Swapping side chains in a minibinder against aprataxin-like protein

The target, the HIT domain of aprataxin-like protein from Schizosaccharomyces pombe: LKVYIESPESYKNVIYYDDDVVLVRDMFPKSKMHLLLMTRDPHLTHVHPLEIMMKHRSLVEKLVSYVQGDLSGLIFDEARNCLSQQLTNEALCNYIKVGFHAGPSMNNLHLHIMTLDHVSPSL

The starting binder, 70 residues long: QPPAEVIRDENGKFRVLGDGKYRSIWINVFGPPPEVFLEEDEDDEELSIEEAEIMIQEFVEIVEELRARQ

Co-folded model of the target and the binder:
């Protein structure tokens, strides 16, 4: 994940970046759509998610704000690419989950953005 | 295998039912009201029930605060 933060322009699976964040397709998706939204701040690697929630709440607020705001159109477009072009944004609102994994692991904090496959029309 | 149960207590606080260890916390940020999910995994580093309850509460508060700002 570190390579996406350092050189997002170099990777085709990066679908958005600016100075603060990178949005990338997971290489090993666990749902029909699986995206990672990462901070580009190098000082927040290897931090336990509870510490992030308690000590770095503003970072979580920033990431969620990106998802709900500036990136929402890209996320809905990607969801349609992965599910169906016929789905409206209104229909998609209930098919997308956002979350953190608790495990150590990741060089950088990231938010998972995934489809709820169990509620897909194609169950 | 079954998803953990997340409920609200009589004071509106989130509680996690079960004795498992939880690895991820999920919320629907686009649709009201926020739905909260917990998943179990086999990894060594896991949240305790108490940690999960804290994280769920904070995560939901963030999502609700941001929605109120529009």
């Amino acid at each position: 994940l570190k390579v996406y933060i350092e050189s997002p322009e170099s990777y085709k699976n990066v679908i958005y970046y600016d100075d603060d964040v990178v949005l990338v397709r997971d290489m090993f998706p666990k749902s029909k759509m699986h995206l990672l939204l990462m901070t580009r701040d190098p000082h927040l690697t290897h931090v336990h998610p509870l510490e992030i929630m308690m000590k770095h709440r503003s970072l979580v607020e920033k990431l969620v704000s990106y998802v709900q705001g500036d990136l929402s159109g890209l996320i809905f477009d990607e969801a349609r690419n992965c599910l169906s072009q016929q789905l409206t944004n209104e229909a998609l609102c209930n098919y997308i989950k956002v979350g953190f994994h608790a495990g150590p692991s990741m060089n950088n904090l990231h938010l998972h953005i995934m489809t709820l496959d169990h509620v897909s029309p194609s169950l | 295998q079954p998803p953990a149960e997340v409920i609200r207590d009589e004071n509106g606080k989130f509680r996690v039912l079960g004795d498992g260890k939880y690895r991820s916390i999920w919320i629907n940020v686009f649709g009201p009201p926020p739905e909260v999910f917990l998943e179990e995994d086999e990894d060594d580093e896991e949240l305790s029930i108490e940690e999960a309850e804290i994280m769920i509460q904070e995560f939901v508060e963030i999502v609700e605060e941001l929605r109120a700002r529009q």

The binder's third strand paired with the target's backbone at Val98, Phe100 and Ala102. The following loop set binder Phe30 among mostly nonpolar target side chains, while the binder's helix lay across a helical surface running from target Pro49 to Ser65.

All structures and outcomes here were computed, not measured in an assay. Each candidate was made from the best design so far, called the parent. Swapped residues always belong to the binder, and the residues they touch belong to the target.

The first candidate was Ser24→Asp/Val29→Pro. Ser24 had rested on His101, and Val29 on Gln68 and Val98. The predicted grip was about the same, so the parent stayed. Asp24 hydrogen-bonded to His101, but the strand lost its backbone pairing with target Phe100 and Ala102, perhaps cancelling any benefit.

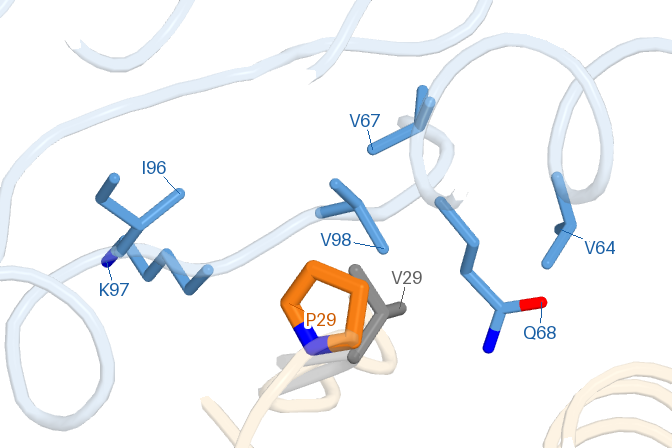
Val29→Pro near target Val67, Gln68 and Val98, with the old side chain gray, the new one orange and target residues blue. Only one of the repeated predictions is pictured each time, with dashes for its possible hydrogen bonds; the text counts only contacts that most of the models share.

Ser24→Ala/Glu45→Asn/Leu47→Val/Glu58→Leu changed residues touching His101, Gly103, Ala102 and Arg57, respectively. Predicted affinity held about level. Leu58 gave up the salt bridge to Arg57 and lay against Met53 and Met54, possibly an even trade.

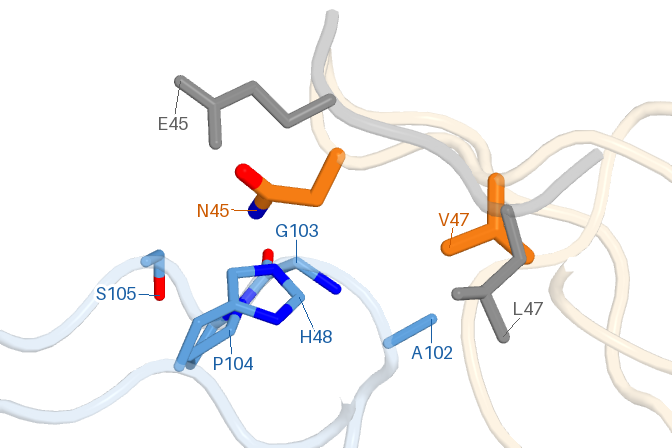
Glu45→Asn/Leu47→Val beside target Ala102, Gly103 and Pro104.

Ser24→Trp/Phe30→Leu/Ile62→Asp altered the serine on His101, the ring among Val67, Phe76 and Ile96, and the isoleucine against Val60 and Glu61. With these in place, predicted binding fell. The binder could not be placed reliably, though a carboxylate between a valine and a glutamate is a plausible liability.

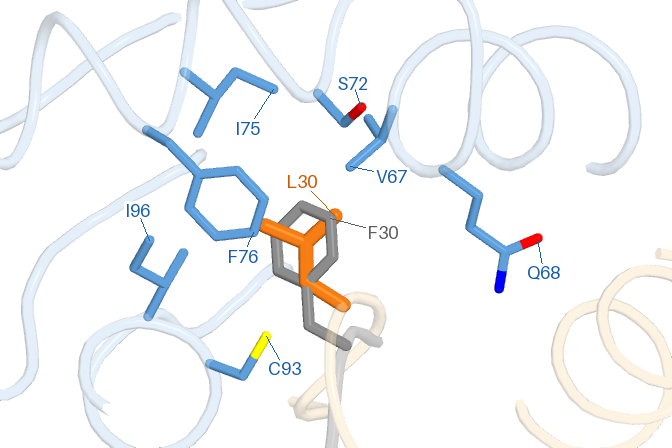
Phe30→Leu with target Val67, Ile75, Phe76 and Ile96.

In Ser24→Pro/Trp26→Phe/Pro34→Ile/Ile56→Val, the residues with steady contacts had been Ser24, on His101, and Trp26, spanning Lys97 to Gly99, His112 and Met114. This candidate was predicted to bind much like its parent. Phe26 reached the same partners, suggesting that a single ring can cover this patch.

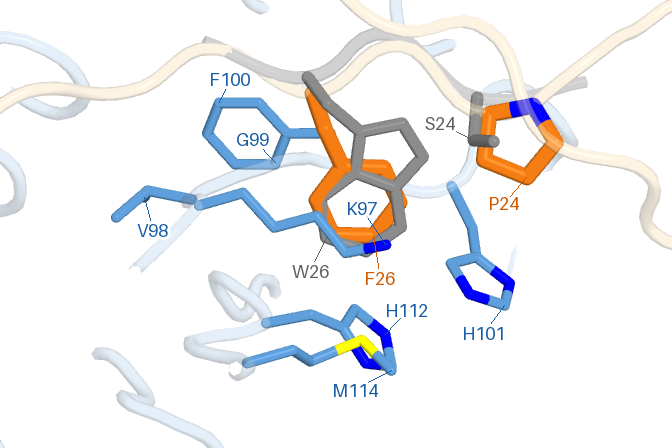
Trp26→Phe/Ser24→Pro over target Lys97, Gly99, His101 and Met114.

Trp26→Tyr/Val29→Met replaced that same tryptophan and the valine beside Gln68 and Val98. The modelled grip tightened slightly, and this became the parent. Tyr26 hydrogen-bonded to His101, while the longer Met29 reached nonpolar Val64 and Val67. Either could have helped.

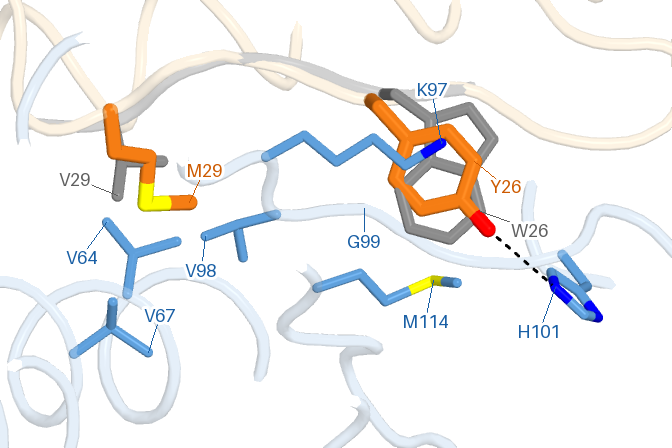
Trp26→Tyr/Val29→Met with target Val64, Val67, Val98 and His101.

Next came Tyr26→Asn/Phe30→Met/Asp41→Trp/Arg67→Leu. The rings had lain on Gly99 and Phe76, respectively, Asp41 had paired with Lys30, and Arg67 had grazed Gln68. The result was a predicted loss of affinity. Asn26 no longer reached Val98, Met114 or His101, and the Lys30 salt bridge vanished, both likely costs.

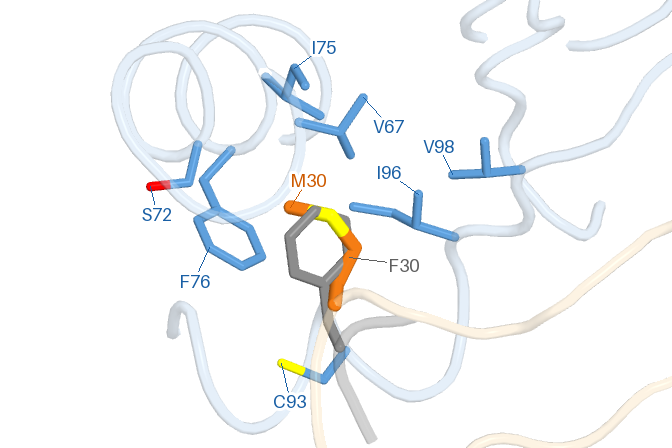
Phe30→Met among target Ser72, Ile75, Phe76 and Ile96.

Phe30→Tyr/Asp44→Glu changed the ring beside Val67 and Phe76 and an aspartate bonded to His101. Computed binding stayed about level. Tyr30 kept the ring's contacts and hydrogen-bonded to the Val67 backbone, while Glu44 let go of His101. The pocket apparently tolerated a hydroxyl.

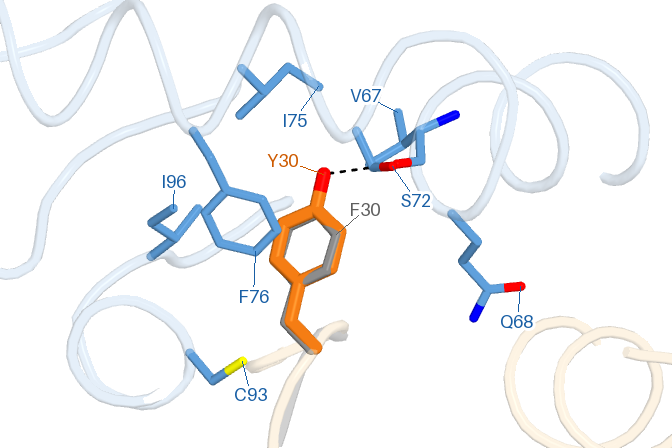
Phe30→Tyr among target Val67, Phe76, Cys93 and Ile96.

Tyr26→Trp/Asp41→Glu/Asp43→Glu/Glu58→Ala replaced the tyrosine bonded to His101, the unengaged Asp43, and the acids paired with Lys30 and Arg57. The candidate was expected to bind about as well as its parent. Trp26 added His112, and binder Glu61 took over the Arg57 salt bridge, which may have cushioned the changes.

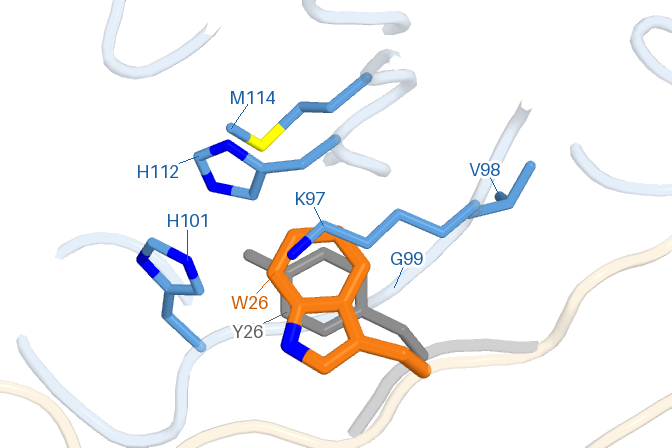
Tyr26→Trp against target Gly99, His101, His112 and Met114.

Pro3→Thr/Tyr26→Trp/Asp41→Glu/Glu53→Lys again changed the His101 partners Tyr26 and Asp41, now alongside residues lacking steady contacts. The predicted grip loosened. Glu41 lost the Lys30 salt bridge, but so had the previous candidate, and the contacts do not clearly explain the difference.

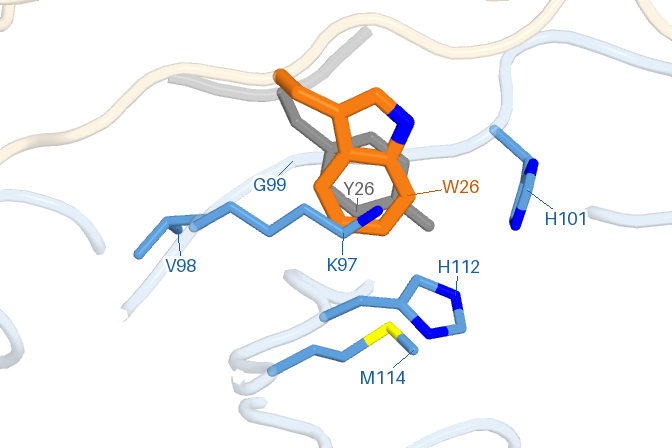
Tyr26→Trp with target Lys97, Val98, His112 and Met114.

Met29→Tyr/Val63→Tyr/Arg67→Ser changed the methionine on Val64, Val67 and Val98, plus helix residues that skimmed Gln68. Predicted affinity dropped. Tyr29 reached Ile75, Phe76 and Ile96, while binder Phe30 lost Val67 and Ile96, suggesting that the rings competed for one pocket.

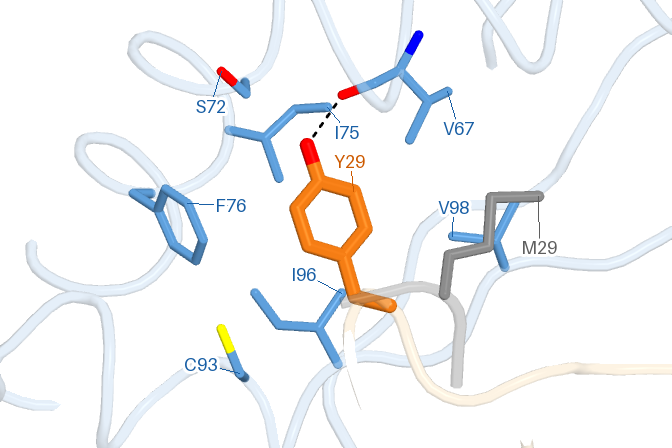
Met29→Tyr among target Val67, Ile75, Phe76 and Ile96.

In Val16→Ile/Arg23→Lys/Leu66→Val, Val16 had no regular partner, Arg23 had paired with the Ala102 backbone, and Leu66 had touched Glu61, Val64 and Ser65. Modelled binding rose, making this the parent. The swapped positions kept their partners and binder Met29 gained a backbone hydrogen bond to Gln68, so the fit may have shifted subtly.

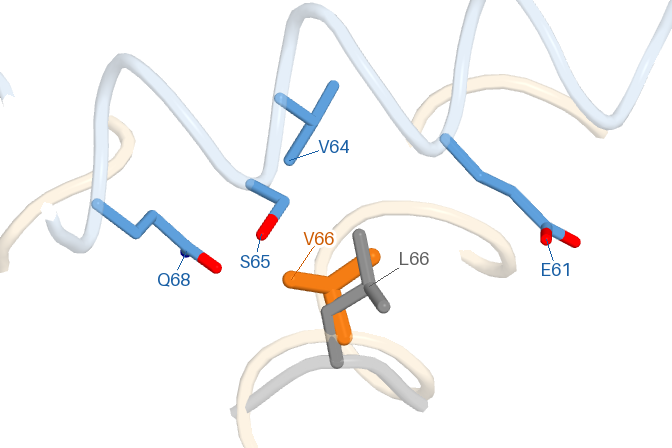
Leu66→Val facing target Glu61, Val64 and Ser65.

Pro3→Tyr/Ile27→Leu/Met29→Ile/Arg67→Lys involved an unengaged proline, the backbone partner of Val98, the methionine on Val64 and Val67, and the arginine near Gln68. This was predicted to be a stronger binder and was carried forward. Tyr3 hydrogen-bonded to Lys97 and touched His118, a new foothold that may have contributed, though no swap was tested alone.

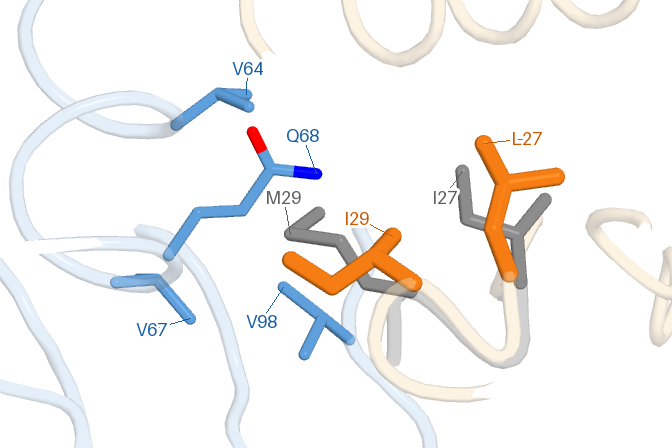
Met29→Ile/Ile27→Leu beside target Val64, Val67, Gln68 and Val98.

Phe37→Tyr/Leu47→Val altered a ring on Lys97 and Leu116 and a leucine on Ala102. The computed grip was essentially unchanged, and the parent stayed. Tyr37 kept Leu116 and Val47 kept Ala102, as might be expected of such conservative swaps.

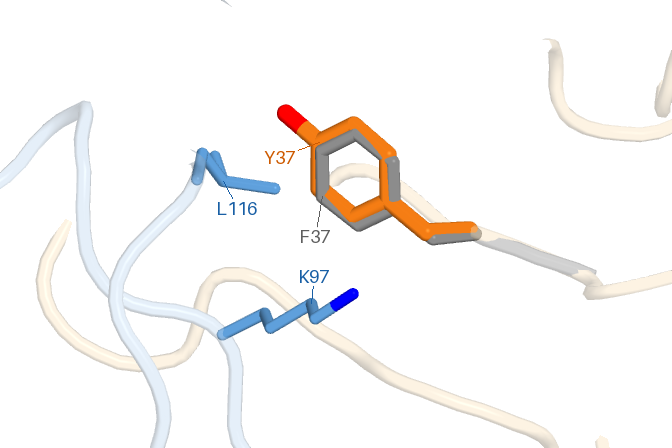
Phe37→Tyr beside target Lys97 and Leu116.

Tyr26→Trp/Ile29→Pro/Val66→Leu changed residues resting on Gly99, Val67 and Val64, respectively. Predicted affinity declined. Although Trp26 covered more of the target, binder Tyr3 lost its bond to Lys97 and binder Phe37 left Leu116, which may have outweighed the added contact.

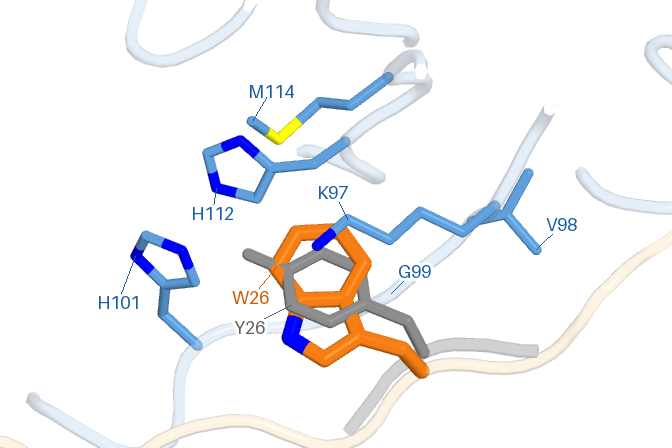
Tyr26→Trp over target Lys97, Gly99, His101 and His112.

In Glu5→Arg/Pro34→Ile/Leu47→Val/Gln57→Asn, only Leu47 had a steady partner, Ala102. With these swaps, predicted binding rose slightly, giving a new parent. Val47 still touched Ala102, and binder Ile25 and Met55 settled against target Phe100. The benefit may have been indirect, since Val47 had also appeared in candidates that merely tied.

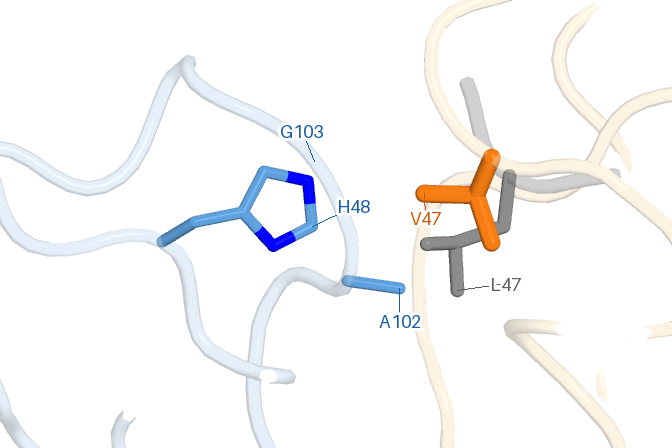
Leu47→Val near target His48, Ala102 and Gly103.

Gln1→Trp/Tyr3→Trp/Glu61→Met replaced the free first residue, the tyrosine on Lys97 and Leu116, and a glutamate brushing Arg57. The candidate was modelled as a weaker binder. Trp3 made no lasting contact, and although Trp1 lay on Lys97 and Leu116, it did not restore the hydrogen bond, a possible cause.

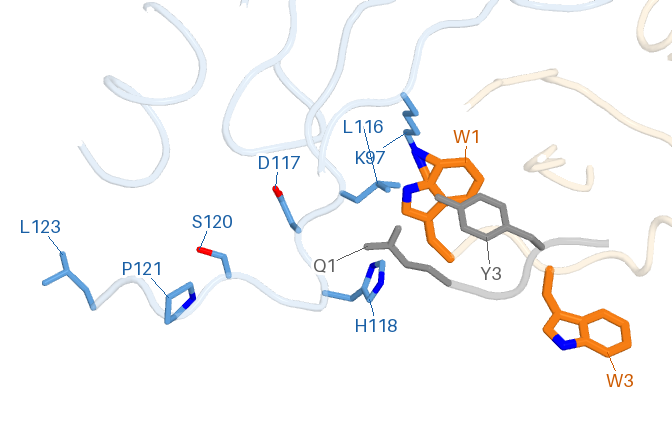
Tyr3→Trp/Gln1→Trp near target Lys97, Leu116 and His118.

Tyr3→Leu/Leu27→Val/Ile29→Leu changed that tyrosine again, along with residues meeting Val98. The predicted grip was about equal to the parent's. Leu3 also lost Lys97, so that bond was apparently dispensable here, perhaps because binder Gly31 gained a backbone bond to Cys93.

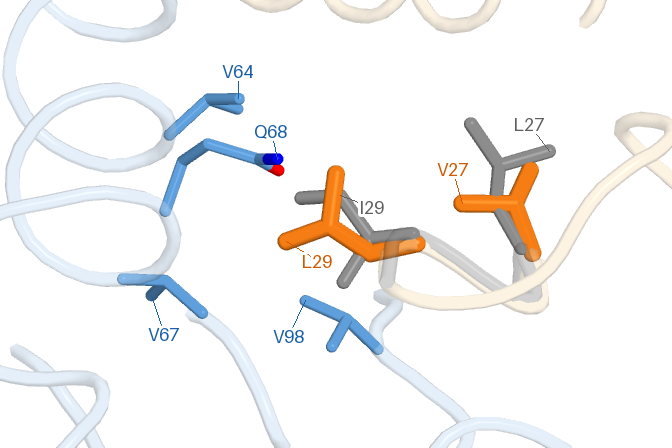
Ile29→Leu/Leu27→Val beside target Val67, Gln68 and Val98.

Val47→Met/Ile54→Glu/Phe59→Ile/Val66→Tyr replaced side chains on Ala102, Leu50, Phe100 and Val64, respectively. The predicted loss of affinity was large. Ile59 missed Val60, Val98 and Gly99, all within the old ring's reach, while Glu54 left Leu50 and Tyr66 left Val64. Together, the swaps probably disrupted the helix's nonpolar face.

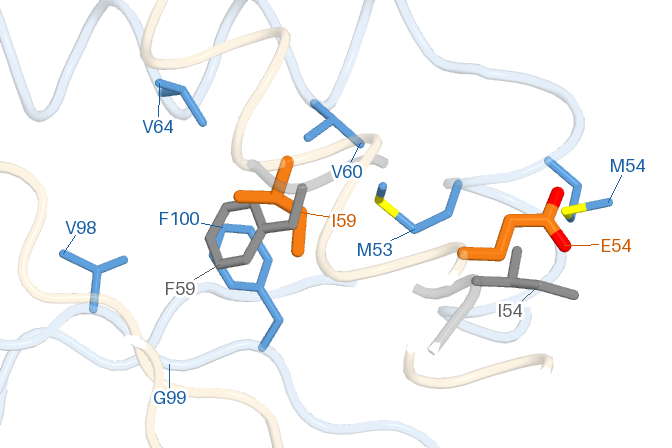
Phe59→Ile/Ile54→Glu with target Met53, Met54, Val60 and Phe100.

Tyr26→Phe/Gly31→Pro changed the ring over Gly99 and a glycine at the edge of Cys93. Computed binding fell. Phe26 kept the ring's partners, but binder Ile29 lost Val67 and binder Phe30 lost Ser72 and Ile75, hinting that the rigid proline distorted their loop.

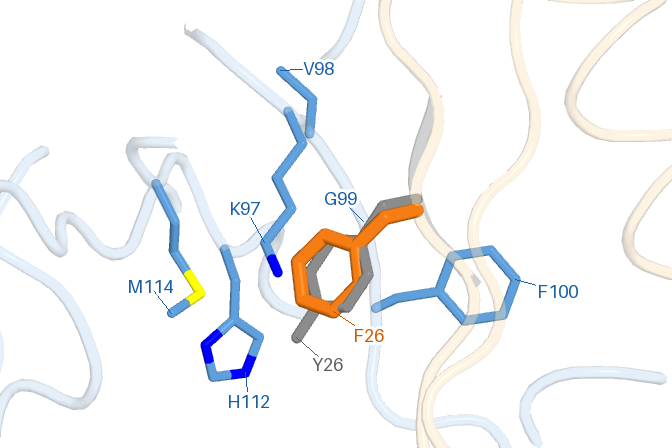
Tyr26→Phe over target Lys97, Gly99, His112 and Met114.

The best design was therefore the Glu5→Arg/Pro34→Ile/Leu47→Val/Gln57→Asn candidate, which inherited Tyr3, Ile16, Lys23, Tyr26, Leu27, Ile29, Val66 and Lys67. Its predicted binding was far better than the starting binder's, with moderate confidence in the modelled interface.

Its sequence: QPYARVIRDENGKFRILGDGKYKSIYLNIFGPPIEVFLEEDEDDEEVSIEEAEIMINEFVEIVEEVKARQ

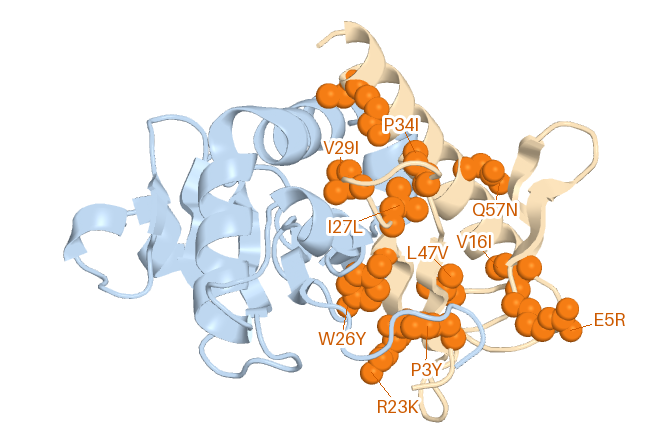
The final complex, with the target pale blue, the binder pale orange and side chains that differ from the start as orange spheres.

The predictions favor a binder that pairs a strand with target Val98, Phe100 and Ala102, through binder positions 27, 25 and 23, and surrounds it with nonpolar contacts. That means an aromatic ring at 26, with tyrosine the safest choice, a medium nonpolar side chain at 29, and phenylalanine or tyrosine at 30 for the pocket around target Phe76. Tyrosine at 3 offers an optional link to target Lys97. Along the binder's helix, the favored set is Phe59 with aliphatic residues at 54, 62 and 66, bordered by glutamates that can reach target Arg57.

Because swaps always came in groups, the cautions are inferences: avoid acids at binder positions 54 and 62, losing the rings at 26, 30 or 59, a competing ring at 29, and proline at 31.